The target is an SRPBCC domain-containing protein from an unclassified Diaminobutyricimonas, possibly just one domain of it: MFSTDRRGSGFLAKDSQGLALTLSRAFDAKAFEVWPLLTESTLLGKWIGTWTGRAGVGKTIAFVMTEEGDDPEMITILGCDPPRYMVLELGAAGGGTWRLAVTLIEQDGNTTLTLQHYLHPSDALAEIGPGWDYYLDRLAAVWLGDEMPIWDDYYPALVGYYEKM

The starting binder is a nanobody: QVQLVESGGGLVQPGGSLRLSCAASGFTFSSYYVNWYRQVPGQGLEWVTSISEGGRTFYADSVKGRFTVSRDNPKSTVSLQMNSLKPEDTGVYYCMAFIILSPSGFHWGQGTQVTVSS

The two are predicted to dock like this:
Amino acid sequence: MFSTDRRGSGFLAKDSQGLALTLSRAFDAKAFEVWPLLTESTLLGKWIGTWTGRAGVGKTIAFVMTEEGDDPEMITILGCDPPRYMVLELGAAGGGTWRLAVTLIEQDGNTTLTLQHYLHPSDALAEIGPGWDYYLDRLAAVWLGDEMPIWDDYYPALVGYYEKM
Amino acid sequence: QVQLVESGGGLVQPGGSLRLSCAASGFTFSSYYVNWYRQVPGQGLEWVTSISEGGRTFYADSVKGRFTVSRDNPKSTVSLQMNSLKPEDTGVYYCMAFIILSPSGFHWGQGTQVTVSS
């Protein structure tokens, strides 16, 4: 569905860790079936990018987004409770960093994936929001075997939605 | 190391024109979306225009038909031609370059002042 009135799926929510841009997607699957799409480098690469290095809580891995160029982004794994939860820090010391939490909640054989991007005042919501909408829709498309979304349908089309937040 | 530098701002009468330039260094410019934003006094940042890495252009309704964005990848520059300027266009204009979902790939310039006044 390609509507010019398309809304973003993100909303702002505050918890004990701070204010977060929050987005969710549902999967007709158990959490352990979804989890590898977030953690196995080959499966992750089907929708966002691949990683190399040694994974583990407290470790830093190199991440390369498939469609965004060859320069690696560093990811530090701050917490991990498979198949339910991970906390990541993207970026290197001395530059801007993003803290992300991904939670899978399973109910009645279905899983809701929730991504939280904890915001710094300088974060560009008008670009970040459409970015997560796009990539989470890519994840859903890989899961369903559907046609991949097209970035041009998200940006700048969703700028108005995220600017108003 | 990474730098975006805006230039070309100034004082102009209503109905006049200005051409802004954004010069990039320290990163692979051709892979980036480039945006112009403006800060209007008493208001937040407002998206004005985007140009994709492939050269497709997008404009806010308030500037469509009056502003034209273009890029020159070999020179690592983006230009914003602003015609038929109105007092409402007054503000600090920022260029911004980004790669989707990369914290190290978001870059802002320092801004250039545009004043449209009699």

Numbering is sequential along each chain, with no antibody scheme. Every structure and effect on binding here is computed rather than measured.

The site combines a largely nonpolar patch (Met65, Leu90, Trp98, Ile128, Gly131, Trp132, Tyr135) with acidic residues (Glu68, Glu73, Glu127, Asp152) and a stretch from Trp151 to Glu163. The binder's CDR3 covers the patch, while CDR1, CDR2 and the framework meet Glu127 and that stretch. All mutations are in the binder, and the starting design is our first running best.

Problem: Do phenylalanine 58 to valine, isoleucine 100 to serine, leucine 101 to tyrosine and proline 103 to valine together favour binding?

Solution: They strongly disfavour predicted binding, and the candidate cannot be placed reliably. The original residues touch the target's Pro156 from CDR2, and its Tyr135, Trp132 and Leu90 from CDR3. With so much nonpolar contact altered, we cannot single out a cause.

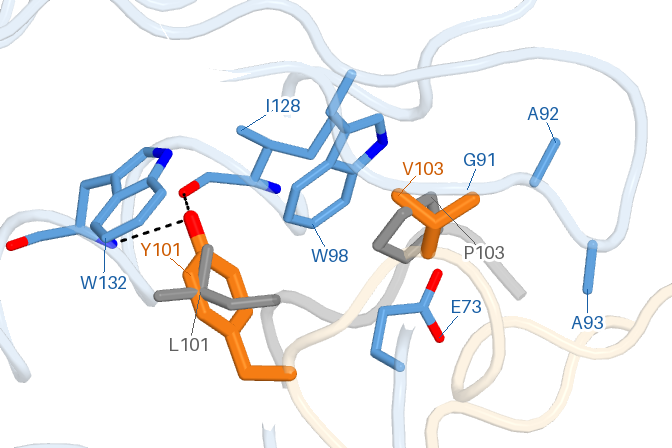
Leucine 101 to tyrosine and proline 103 to valine near the target's Glu73, Trp98 and Trp132, with old side chains gray, new ones orange and target residues blue. Only one of the repeated predictions is pictured each time, with dashes for its possible hydrogen bonds; the text goes by what most predictions agree on, which may be fewer bonds.

Problem: Suppose we introduce valine 34 to methionine, isoleucine 99 to lysine, serine 102 to arginine and proline 103 to serine. What happens?

Solution: Predicted binding decreases. In CDR3, Lys99 hydrogen-bonds to the backbone of the target's Glu68, and Arg102 and Ser103 gain polar links to its Glu73. The binder's Ser104 loses its bond to that glutamate, and Met34 in CDR1 makes no steady contact. These mostly attractive contacts do not explain the decline.

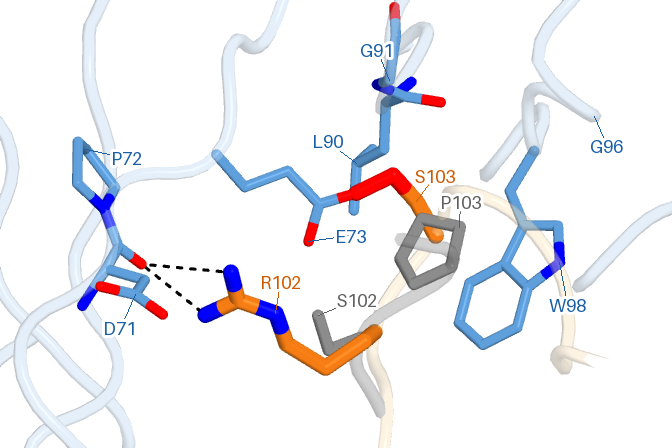
Proline 103 to serine and serine 102 to arginine beside the target's Asp71, Glu73 and Leu90.

Problem: What happens if we go with leucine 101 to tyrosine alone?

Solution: Predicted binding gets much weaker, with no trustworthy placement. This CDR3 leucine nestles among the target's Met65, Trp98, Gly131, Trp132 and Tyr135. A larger ring with a polar hydroxyl probably fits that greasy pocket badly, which could suffice to explain the first candidate.

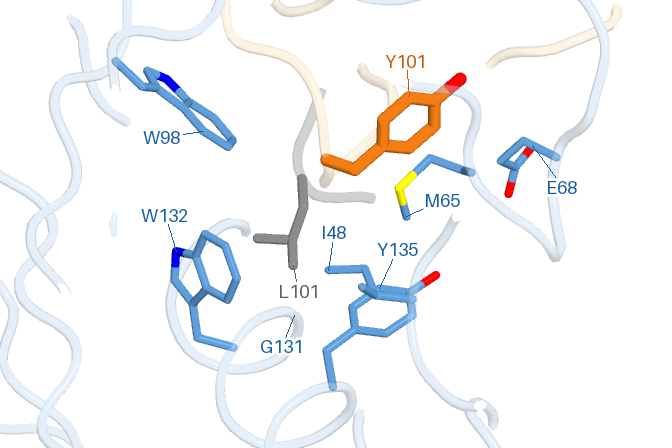
Leucine 101 to tyrosine among the target's Met65, Trp98, Trp132 and Tyr135.

Problem: Is leucine 101 to phenylalanine harmful or helpful?

Solution: Harmful, by prediction, though less so than tyrosine. The ring keeps leucine's partners and adds the target's Ile128, but the binder's Ile100 loses the target's Tyr135, and framework Trp47 loses a backbone hydrogen bond with the target's Glu163. Extra bulk may shift how the binder sits.

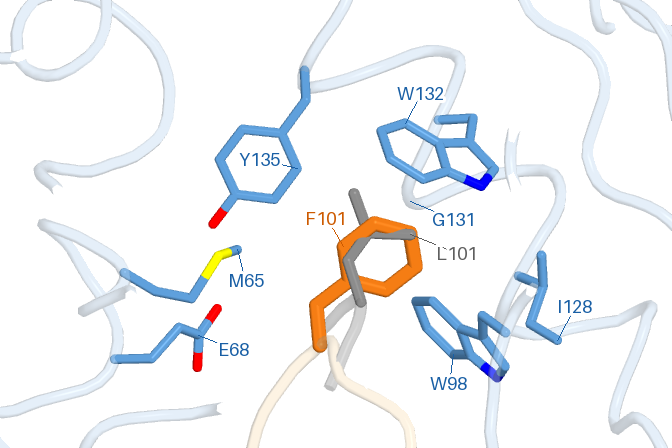
Leucine 101 to phenylalanine among the target's Met65, Trp98, Ile128 and Trp132.

Problem: Does pairing phenylalanine 98 to serine with leucine 101 to phenylalanine favour binding?

Solution: It disfavours predicted binding. The binder's Phe98, in CDR3, rests against the target's Glu127, Trp151 and Tyr155, whereas serine only grazes Glu127. CDR1 also loses hydrogen bonds to Trp151 and Glu127. Since Phe101 is unfavourable alone, serine's share is uncertain.

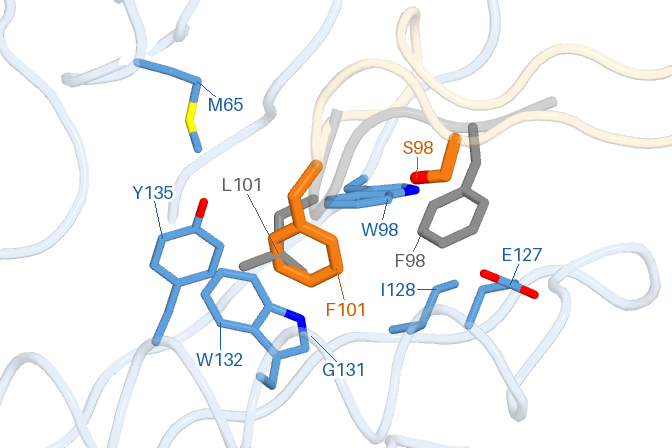
Leucine 101 to phenylalanine and phenylalanine 98 to serine near the target's Trp98, Glu127 and Trp132.

Problem: We introduce isoleucine 99 to aspartate and serine 104 to asparagine. What happens to binding?

Solution: It is predicted to fall sharply, and the binder's position becomes uncertain. In the running best, Ile99 touches the target's Glu68 and Ser104 hydrogen-bonds to its Glu73. Aspartate may be repelled by Glu68, or asparagine may spoil the bond.

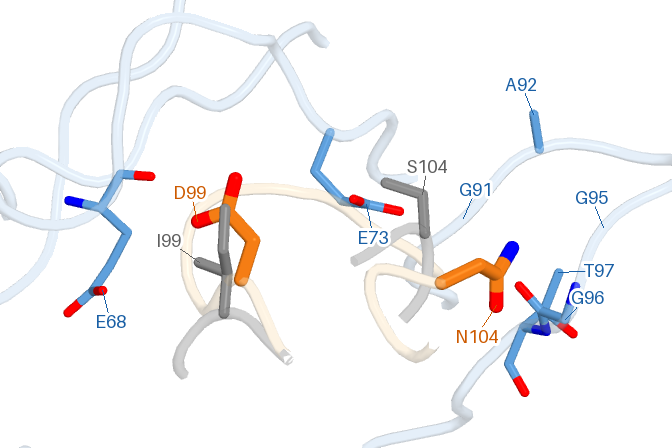
Serine 104 to asparagine and isoleucine 99 to aspartate, laid onto the earlier pose near the target's Glu68 and Glu73.

Problem: What if we go with phenylalanine 98 to glycine, isoleucine 100 to methionine, leucine 101 to glycine and proline 103 to isoleucine?

Solution: Predicted binding gets far weaker, with no dependable complex. The glycines remove side chains that meet the target's Trp151, Tyr155 and Trp132, and losing proline may loosen CDR3 further. We cannot separate these effects.

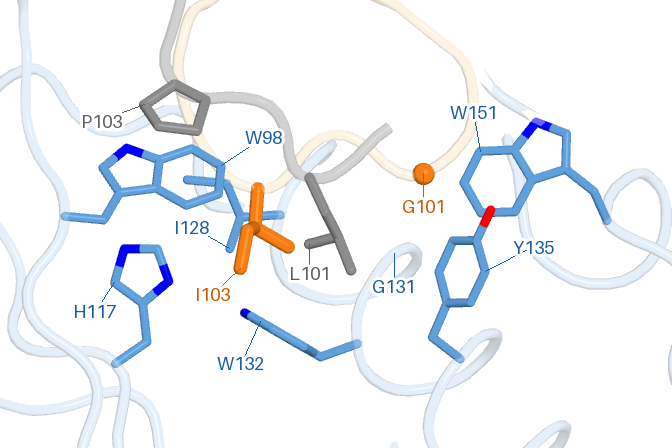
Leucine 101 to glycine and proline 103 to isoleucine, laid onto the earlier pose near the target's Trp98, Trp132 and Tyr135.

Problem: Is combining serine 50 to asparagine, phenylalanine 58 to isoleucine, isoleucine 99 to leucine and leucine 101 to tryptophan harmful or helpful?

Solution: Very harmful, the prediction says, and no convincing arrangement emerges. Ser50 and Phe58 in CDR2 lie by the target's Pro156, and Ile99 by its Glu68. Tryptophan is the natural suspect, as smaller rings at 101 already fare poorly, but it is not tested alone.

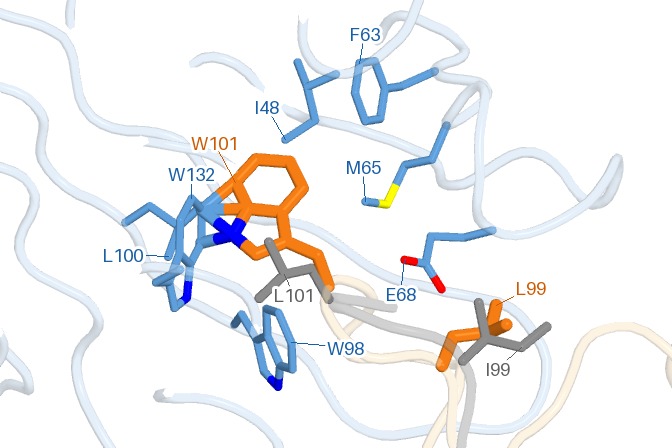
Leucine 101 to tryptophan and isoleucine 99 to leucine near the target's Met65, Glu68 and Trp132.

Problem: Does leucine 101 to glycine, by itself, favour or disfavour binding?

Solution: It heavily disfavours predicted binding, leaving the placement unresolved. Glycine offers no side chain to the target's Trp98 and Trp132. The pocket apparently needs filling, but without crowding.

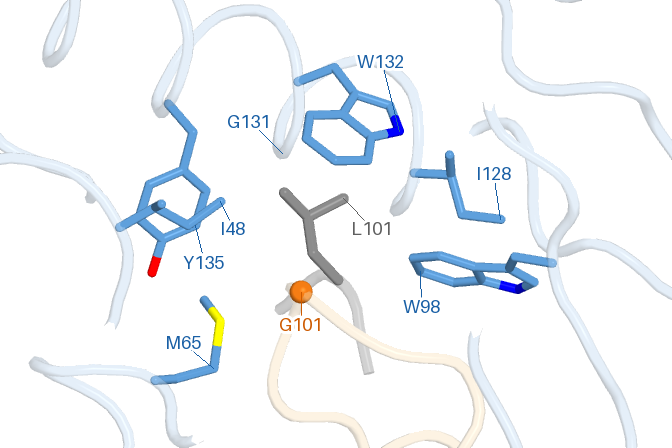
Leucine 101 to glycine among the target's Met65, Trp98, Trp132 and Tyr135.

Problem: We introduce tyrosine 32 to histidine, arginine 56 to lysine, serine 102 to glutamine and glycine 105 to alanine. What happens?

Solution: Predicted binding drops steeply, with no reliable docking. Originally, Arg56 in CDR2 pairs with the target's Asp152, and Ser102 bonds to its Glu73. The binder's Tyr32 and Gly105 make no steady contact, though glycine may help CDR3 bend. The cause stays open.

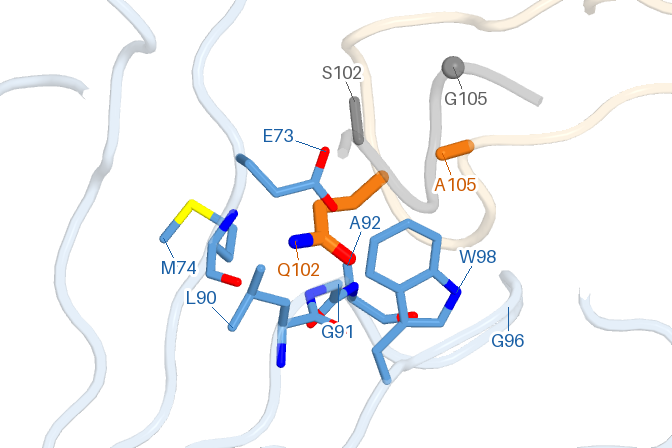
Serine 102 to glutamine and glycine 105 to alanine, laid onto the earlier pose near the target's Glu73, Leu90 and Trp98.

Problem: What happens if we go with isoleucine 99 to lysine and proline 103 to valine?

Solution: Predicted binding improves, and this candidate becomes the running best. Where isoleucine merely touches the target's Glu68, lysine bonds to its backbone and forms a salt bridge with Asp70. Valine keeps proline's contacts with the target's Leu90 and Trp98, adds Thr97, and bonds through its backbone to Glu73. Positive charge plausibly suits this acidic loop, but neither mutation is isolated.

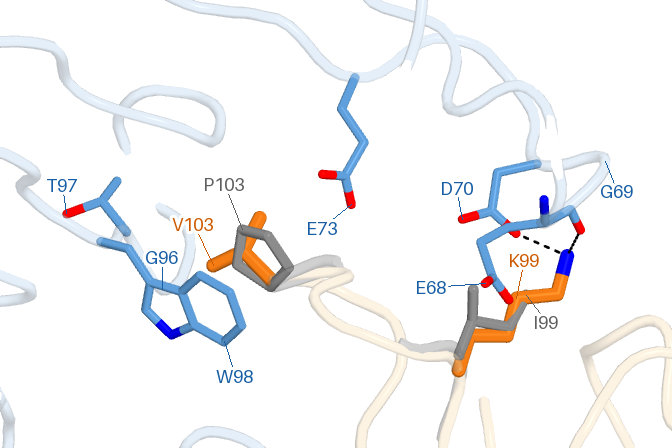
Proline 103 to valine and isoleucine 99 to lysine near the target's Glu68, Asp70, Glu73 and Trp98.

Problem: Is combining phenylalanine 58 to histidine, isoleucine 100 to phenylalanine, leucine 101 to threonine and serine 102 to isoleucine harmful or helpful?

Solution: Severely harmful, by prediction, with no credible placement. Contacts with the target's Pro156 and Tyr135 are put at risk, and isoleucine lacks serine's hydroxyl for its Glu73. Threonine may also be too small and polar for the pocket.

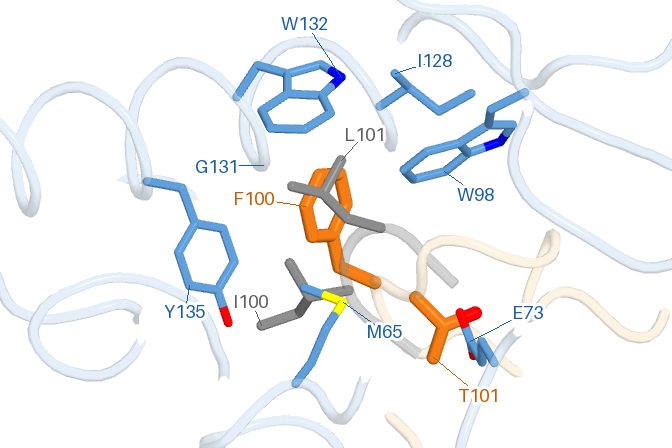
Isoleucine 100 to phenylalanine and leucine 101 to threonine near the target's Met65, Trp132 and Tyr135.

Problem: Do valine 34 to methionine, serine 50 to asparagine, arginine 56 to lysine and valine 103 to proline together favour binding?

Solution: They favour predicted binding, giving a new running best. Asn50 leans on the target's Tyr155, which serine only brushes, and the binder's Trp47 gains a hydrogen bond to it. Lys56 keeps the salt bridge to the target's Asp152, while Lys99 now pairs with its Asp71. The restored Pro103 meets the target's Glu73, Leu90 and Trp98, and Met34 still has no steady partner. The binder's Tyr33 and Phe98 lose some contacts, and the net gain belongs to the set.

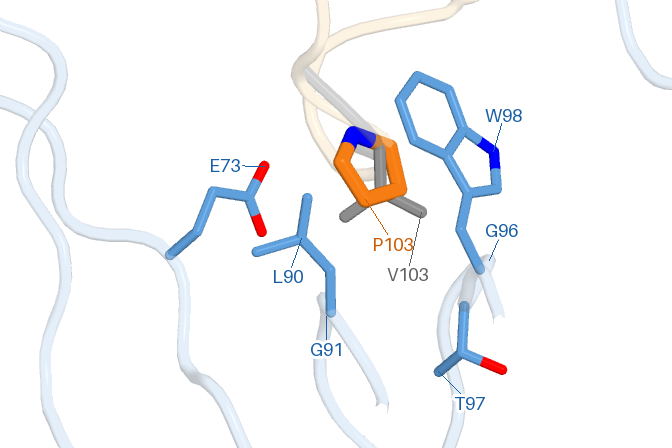
Valine 103 to proline beside the target's Glu73, Leu90 and Trp98.

Problem: We introduce tyrosine 32 to histidine alone. What happens to binding?

Solution: Predicted binding increases, and the running best takes on His32. Neither side chain at this CDR1 position steadily touches the target, so contacts do not explain the gain.

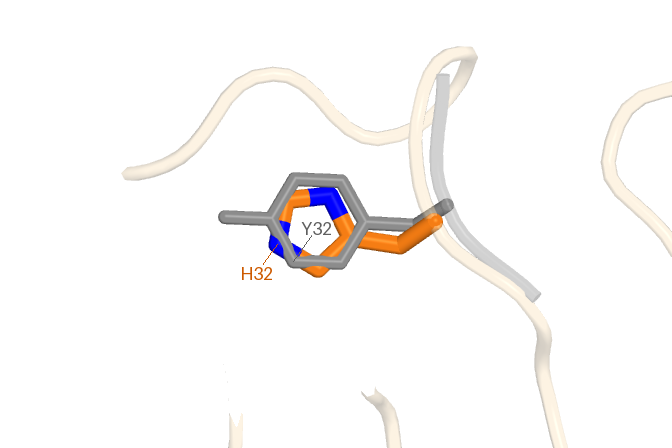
Tyrosine 32 to histidine, with no target residue close enough to draw.

Problem: What happens if we go with leucine 101 to tyrosine in this background?

Solution: Predicted binding again gets much weaker, and the placement is unreliable. Leucine occupies the same pocket by the target's Trp98 and Trp132, and gains elsewhere apparently cannot offset tyrosine's poor fit.

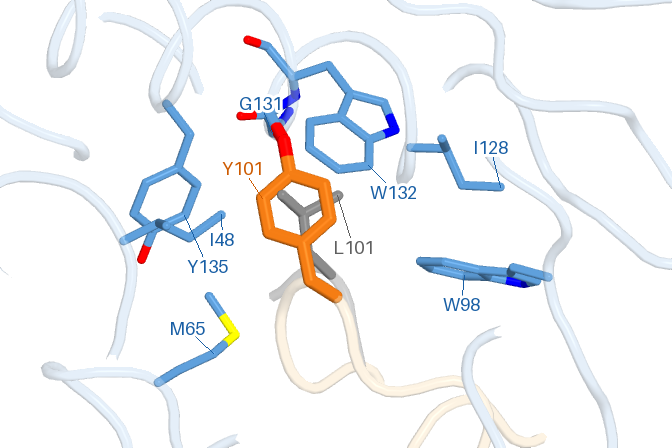
Leucine 101 to tyrosine among the target's Met65, Trp98, Ile128 and Trp132.

The best design overall carries His32, Met34, Asn50, Lys56 and Lys99. It has a confidently modelled interface and is predicted to bind far better than the start: QVQLVESGGGLVQPGGSLRLSCAASGFTFSSHYMNWYRQVPGQGLEWVTNISEGGKTFYADSVKGRFTVSRDNPKSTVSLQMNSLKPEDTGVYYCMAFKILSPSGFHWGQGTQVTVSS

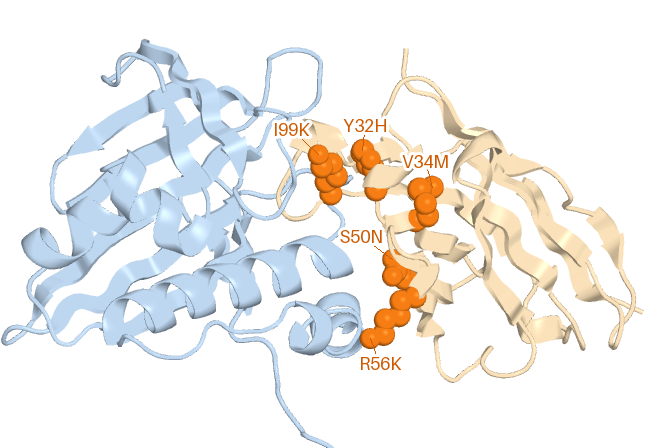
The final complex, with the target pale blue, the binder pale orange and side chains that differ from the start as orange spheres.

What does this target want? Most clearly, the predictions favour leucine at binder position 101, a medium-sized nonpolar side chain for the pocket around the target's Trp98 and Trp132. Avoid aromatic rings or glycine there. On less direct evidence, they favour keeping the binder's hydrophobic Phe58, Phe98, Ile100 and Phe106, with proline or valine at 103.

At the acidic rim, the favoured design offers Lys99 to the target's Glu68 loop, Lys56 to its Asp152, and small serines at 102 and 104 to its Glu73. Avoiding negative charge at 99 looks prudent. The binder's Tyr33, Asn35, Tyr37, Trp47 and Asn50 complete the interface around the target's Glu127, Trp151 and Tyr155. Extra contacts alone do not ensure a better prediction, and a residue with no steady contact, such as His32, can still matter.